# Substitutions in a minibinder against a Rieske 2Fe-2S domain-containing protein

The target was a Rieske 2Fe-2S domain-containing protein from Planctomycetota.

Target sequence: MSRHLIAHADEFPPGSGRELTVGDRVIALFRIGDEFYAMDGICPHAGGPLGQGYVSGSRVTCPWHGWQFDVKTGRHCLTPNIVHETFPVILEDGDVYVELP

Starting binder: QYEELERARKEYAYDLDKALVEGRRRGASREEIVRELDRILDRYVAKYPDRRLREFFRNNAETYIANLDDPDFYEQQLFALENQ

All structures and outcomes here were computed rather than measured, so each binding effect is a prediction.

Trial 1. Given N60L, the model expected diminished binding, and the starting binder remained the working design. N60, on binder helix 3, had hydrogen-bonded to the backbone of target loop residues P44 and H45. Leucine only rested against H45, and binder F73 lost contact with target I82. The loop's backbone probably missed its polar partner.

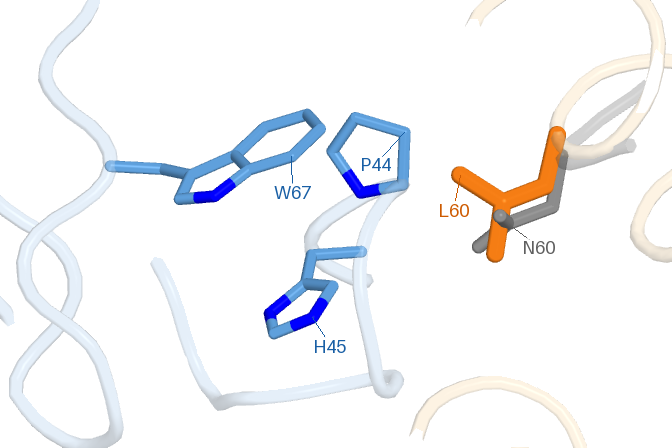
N60L near target P44, H45 and W67, with the old side chain gray, the new one orange and target residues blue. These views use one predicted model apiece and draw its polar contacts as dashes; the text follows the consensus of the predictions, so the two can differ.

Trial 2. With N60R, the binder was predicted to bind far more loosely. The variant could not be placed reliably on the target. Arginine may have been too long for the space where asparagine had met the target backbone.

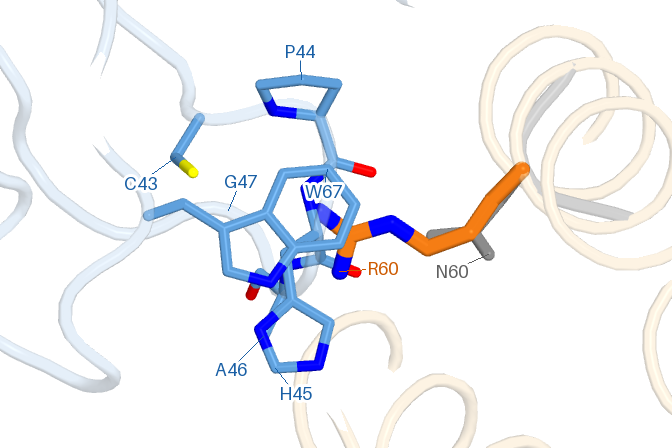
N60R laid onto the earlier design's pose, near target P44, H45, A46 and W67.

Trial 3. As a result of F73N, predicted affinity decreased sharply. F73, on binder helix 4, had packed against target W67 and I82, and the variant had no dependable binding mode. A small polar amide was presumably a poor replacement for an aromatic ring on this hydrophobic patch.

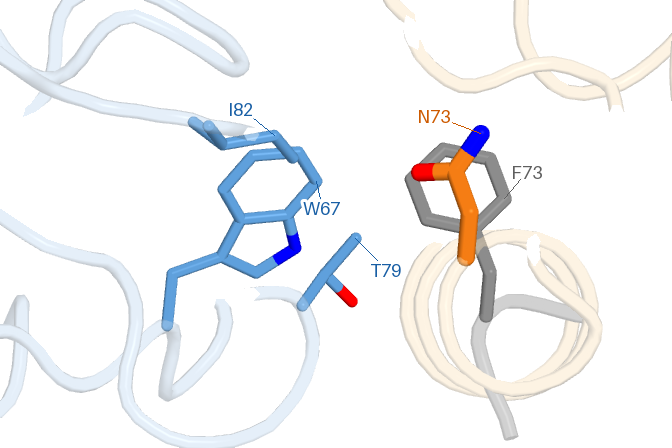
F73N near target W67, T79 and I82.

Trial 4. There was reason to expect that Q76L made binding stronger, and it entered the working design. On binder helix 4, Q76 had lain against target W67 and L78 and hydrogen-bonded to target H76. Leucine packed against target H76 and L78, while binder Q77 stopped packing against target W67. A nonpolar fit beside L78 apparently outweighed the lost hydrogen bond.

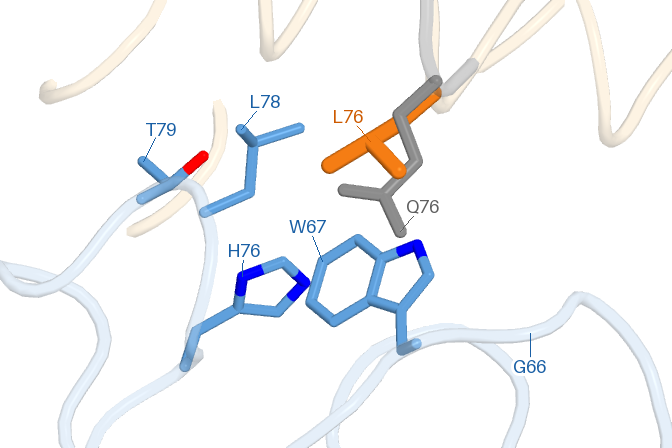
Q76L near target W67, H76 and L78.

Trial 5. Carrying N60D, the binder was predicted to bind much less readily, and its placement became uncertain. Aspartate is close to asparagine in size, but its side chain is charged and cannot donate a hydrogen bond. That likely made it a poor neighbor for the backbone of target P44 and H45.

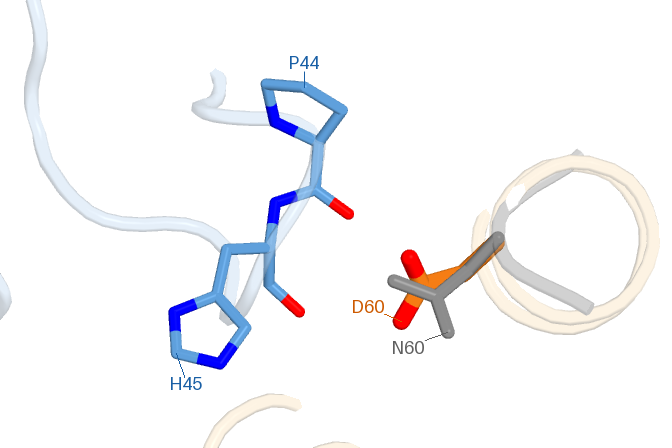
N60D near target P44 and H45.

Trial 6. Given R9L+A80N, the model expected greatly diminished binding. R9 on binder helix 1 had touched target I42, and A80 on helix 4 had sat against target H65. No trustworthy complex emerged. Asparagine may have crowded a spot suited to alanine, but the effects of the two substitutions could not be separated.

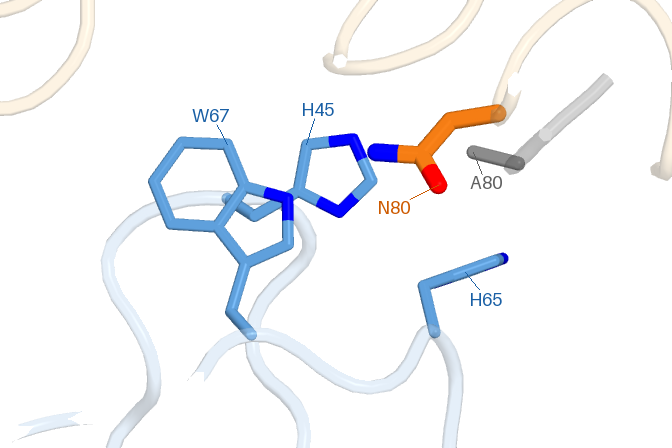
A80N near target H45, H65 and W67.

Trial 7. With N60R, now on the binder containing Q76L, predicted binding was far looser. This time arginine could be placed: it hydrogen-bonded to the backbone and side chain of target H45 and leaned on H45 and W67. However, the bond to target P44 was gone, binder N67 no longer touched target T79, and binder Q77 lost its bond to H45. Fitting the long side chain seemed to come at its neighbors' expense.

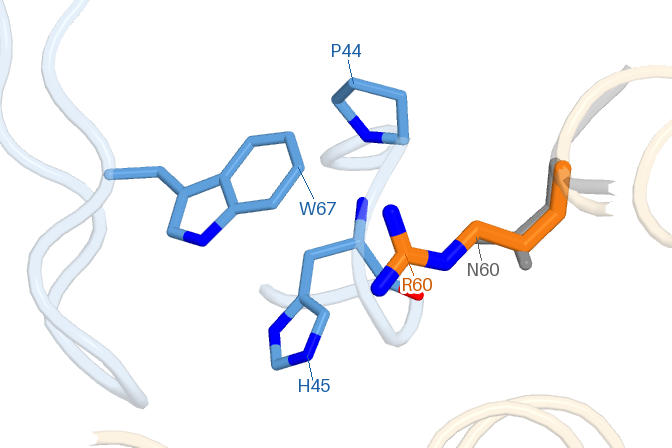
N60R near target P44, H45 and W67.

Trial 8. After L68M, predicted affinity held about level, and the substitution was not kept. Neither leucine nor methionine made lasting contact with the target from this binder loop, which probably explained the lack of effect.

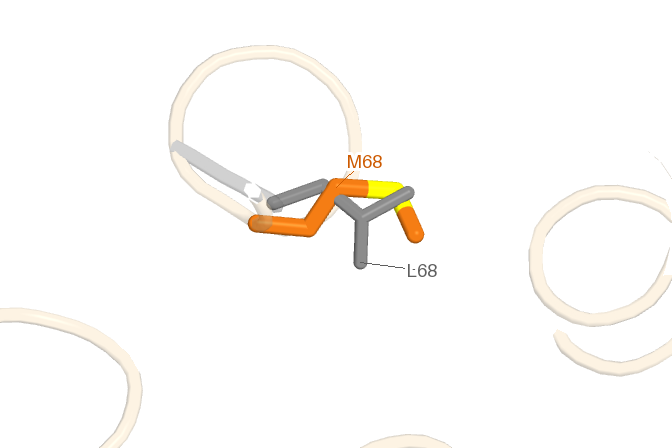
L68M, with no target residue close enough to be drawn.

Trial 9. There was reason to expect that F56V+D72E made binding much weaker. F56 on binder helix 3 had covered target I42, P44, A46 and G47, while D72 on helix 4 had touched target L78. The variant found no convincing position. Losing the broad ring was a plausible cause, although this trial alone could not assign the blame.

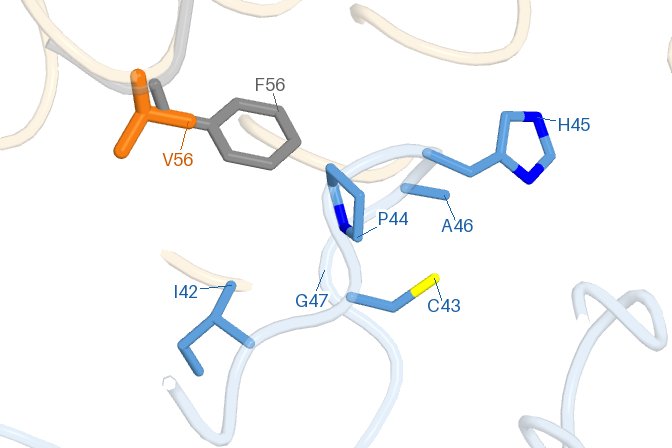
F56V laid onto the earlier design's pose, near target I42, P44, A46 and G47.

Trial 10. Carrying R52E+N67Q, the binder was expected to bind far less readily, and its new contacts could not be established. On binder helix 3, R52 had grazed target D24, and N67 had packed against target T79 and hydrogen-bonded to N81. Glutamate may have repelled D24, or the longer glutamine may have misplaced the amide; neither was tested alone.

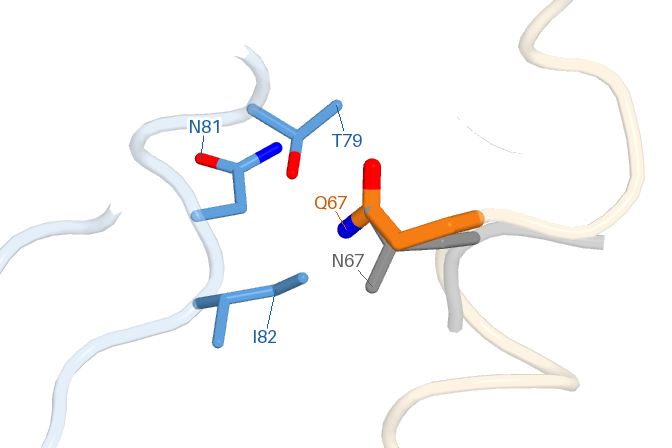
N67Q near target T79, N81 and I82.

Trial 11. Given N60S+T63I, the model expected improved binding, and both helix 3 substitutions joined the working design. Serine gave up the backbone hydrogen bonds to target P44 and H45 and only brushed those residues. Isoleucine kept threonine's contact with target I82 and also reached P44, while binder Q77 regained its packing against target W67. Added hydrophobic contact may have compensated for the lost bonds, with serine small enough to stay out of the way, but only the pair could be credited.

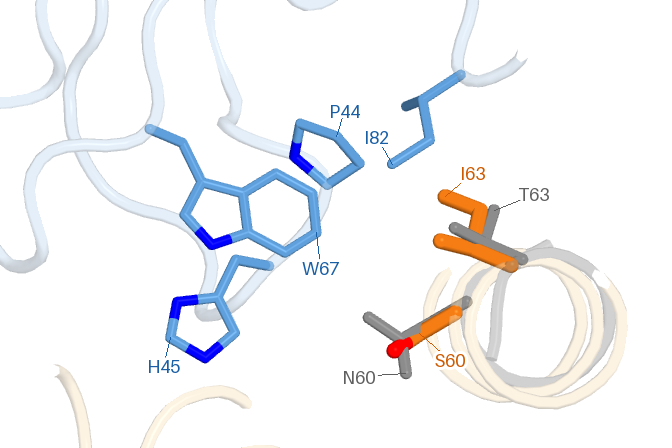
N60S+T63I near target P44, H45, W67 and I82.

Trial 12. With F56L+A66Q, the binder was predicted to bind much more loosely, with no reliable arrangement on the target. Binder F56 had spread across the target loop around P44, whereas A66, on the same helix, had only skimmed target N81. That made the missing ring the likelier cause, though the bulkier glutamine could have contributed.

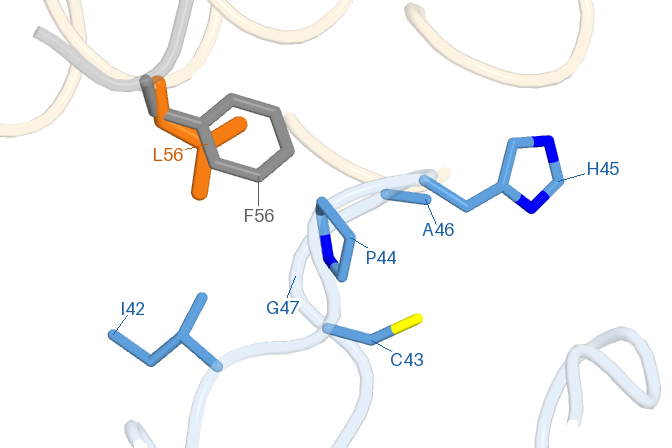
F56L near target I42, P44, A46 and G47.

Trial 13. As a result of K10D, computed affinity decreased steeply. K10 on binder helix 1 had lain against target W64, but aspartate made only glancing contact with target A46, W64 and H65. Lysine's long, positively charged side chain can sit well along a tryptophan ring, and a short acid probably could not replace it.

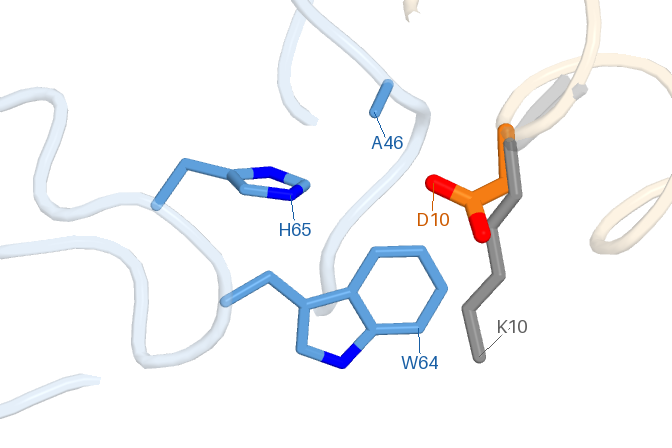
K10D near target A46, W64 and H65.

Trial 14. There was reason to expect that Y2R made binding stronger, and it was carried forward. Tyrosine, near the start of binder helix 1, had made no persistent contact with the target. Arginine formed a salt bridge with E19 on a target strand, suggesting that its reach and charge usefully extended the interface.

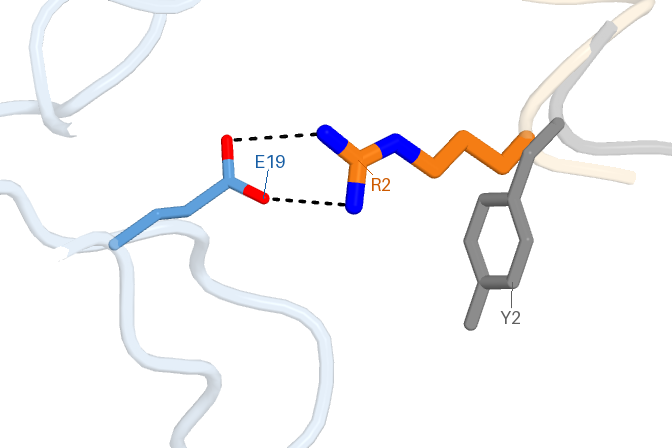
Y2R near target E19.

Trial 15. Carrying F56Y, the binder was predicted to bind much less readily. Tyrosine still packed against target P44 and A46 and gained a hydrogen bond to the H45 backbone, but lost phenylalanine's contacts with I42 and G47. Binder R52 also came close to the like-charged target R25. Accommodating the hydroxyl may have shifted the ring off its seat.

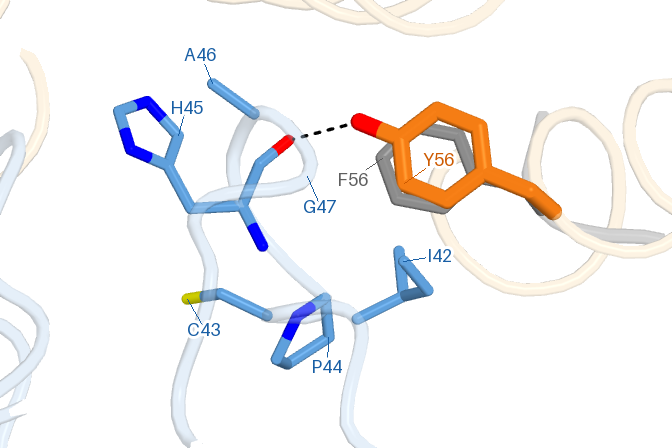
F56Y near target I42, P44, H45, A46 and G47.

Trial 16. Given F56V alone, the model expected greatly diminished binding and could not settle on a complex. This substitution was therefore damaging even without D72E. Valine is hydrophobic, but was presumably too short to cover the target loop from I42 to G47 as phenylalanine had.

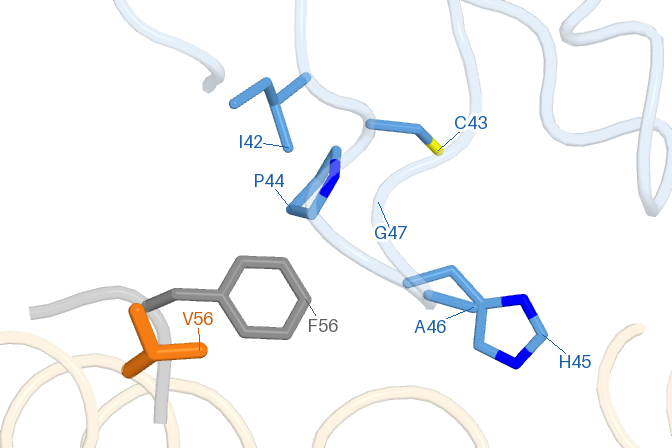
F56V near target I42, P44, A46 and G47.

Trial 17. With Q77A, the binder was predicted to bind more tightly, and the substitution was kept. Q77 on binder helix 4 had hydrogen-bonded to target H45. Alanine had no consistent target contact, but binder L76 now packed against target W67. Trimming the side chain may have let its neighbor settle closer.

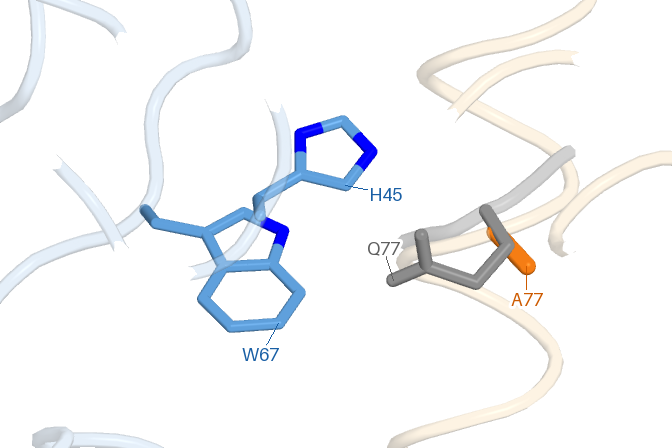
Q77A near target H45 and W67.

The best design overall carried Y2R+N60S+T63I+Q76L+Q77A. Its interface was modeled with confidence, and it was predicted to bind far better than the starting binder.

Final binder: QREELERARKEYAYDLDKALVEGRRRGASREEIVRELDRILDRYVAKYPDRRLREFFRNSAEIYIANLDDPDFYELALFALENQ

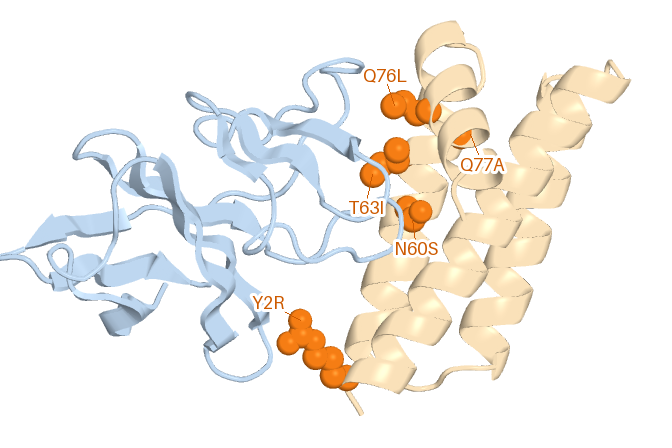
The whole final complex, with the target pale blue, the binder pale orange and the side chains that differ from the start as orange spheres.

The predictions favored a binder that covered the target's loops and W67 with well-fitted hydrophobic side chains. Binder position 56 needed phenylalanine over target I42, P44, A46 and G47, and binder F73 was important against target W67 and I82. Leucine suited binder position 76, beside target W67, H76 and L78, with a small alanine at 77. Isoleucine at binder position 63, paired with serine at 60, suited the surface around target P44 and I82. On helix 1, long basic side chains were favored: R2 for target E19 and K10 for target W64. The final model also kept hydrogen bonds from binder D17 to target H45 and from binder N67 to target N81, though neither was tested in isolation.

The predictions argued against valine or tyrosine at binder position 56, leucine or the charged arginine and aspartate at 60, asparagine at 73 and aspartate at 10. They also disfavored gaining a hydrogen bond at the cost of the surrounding packing.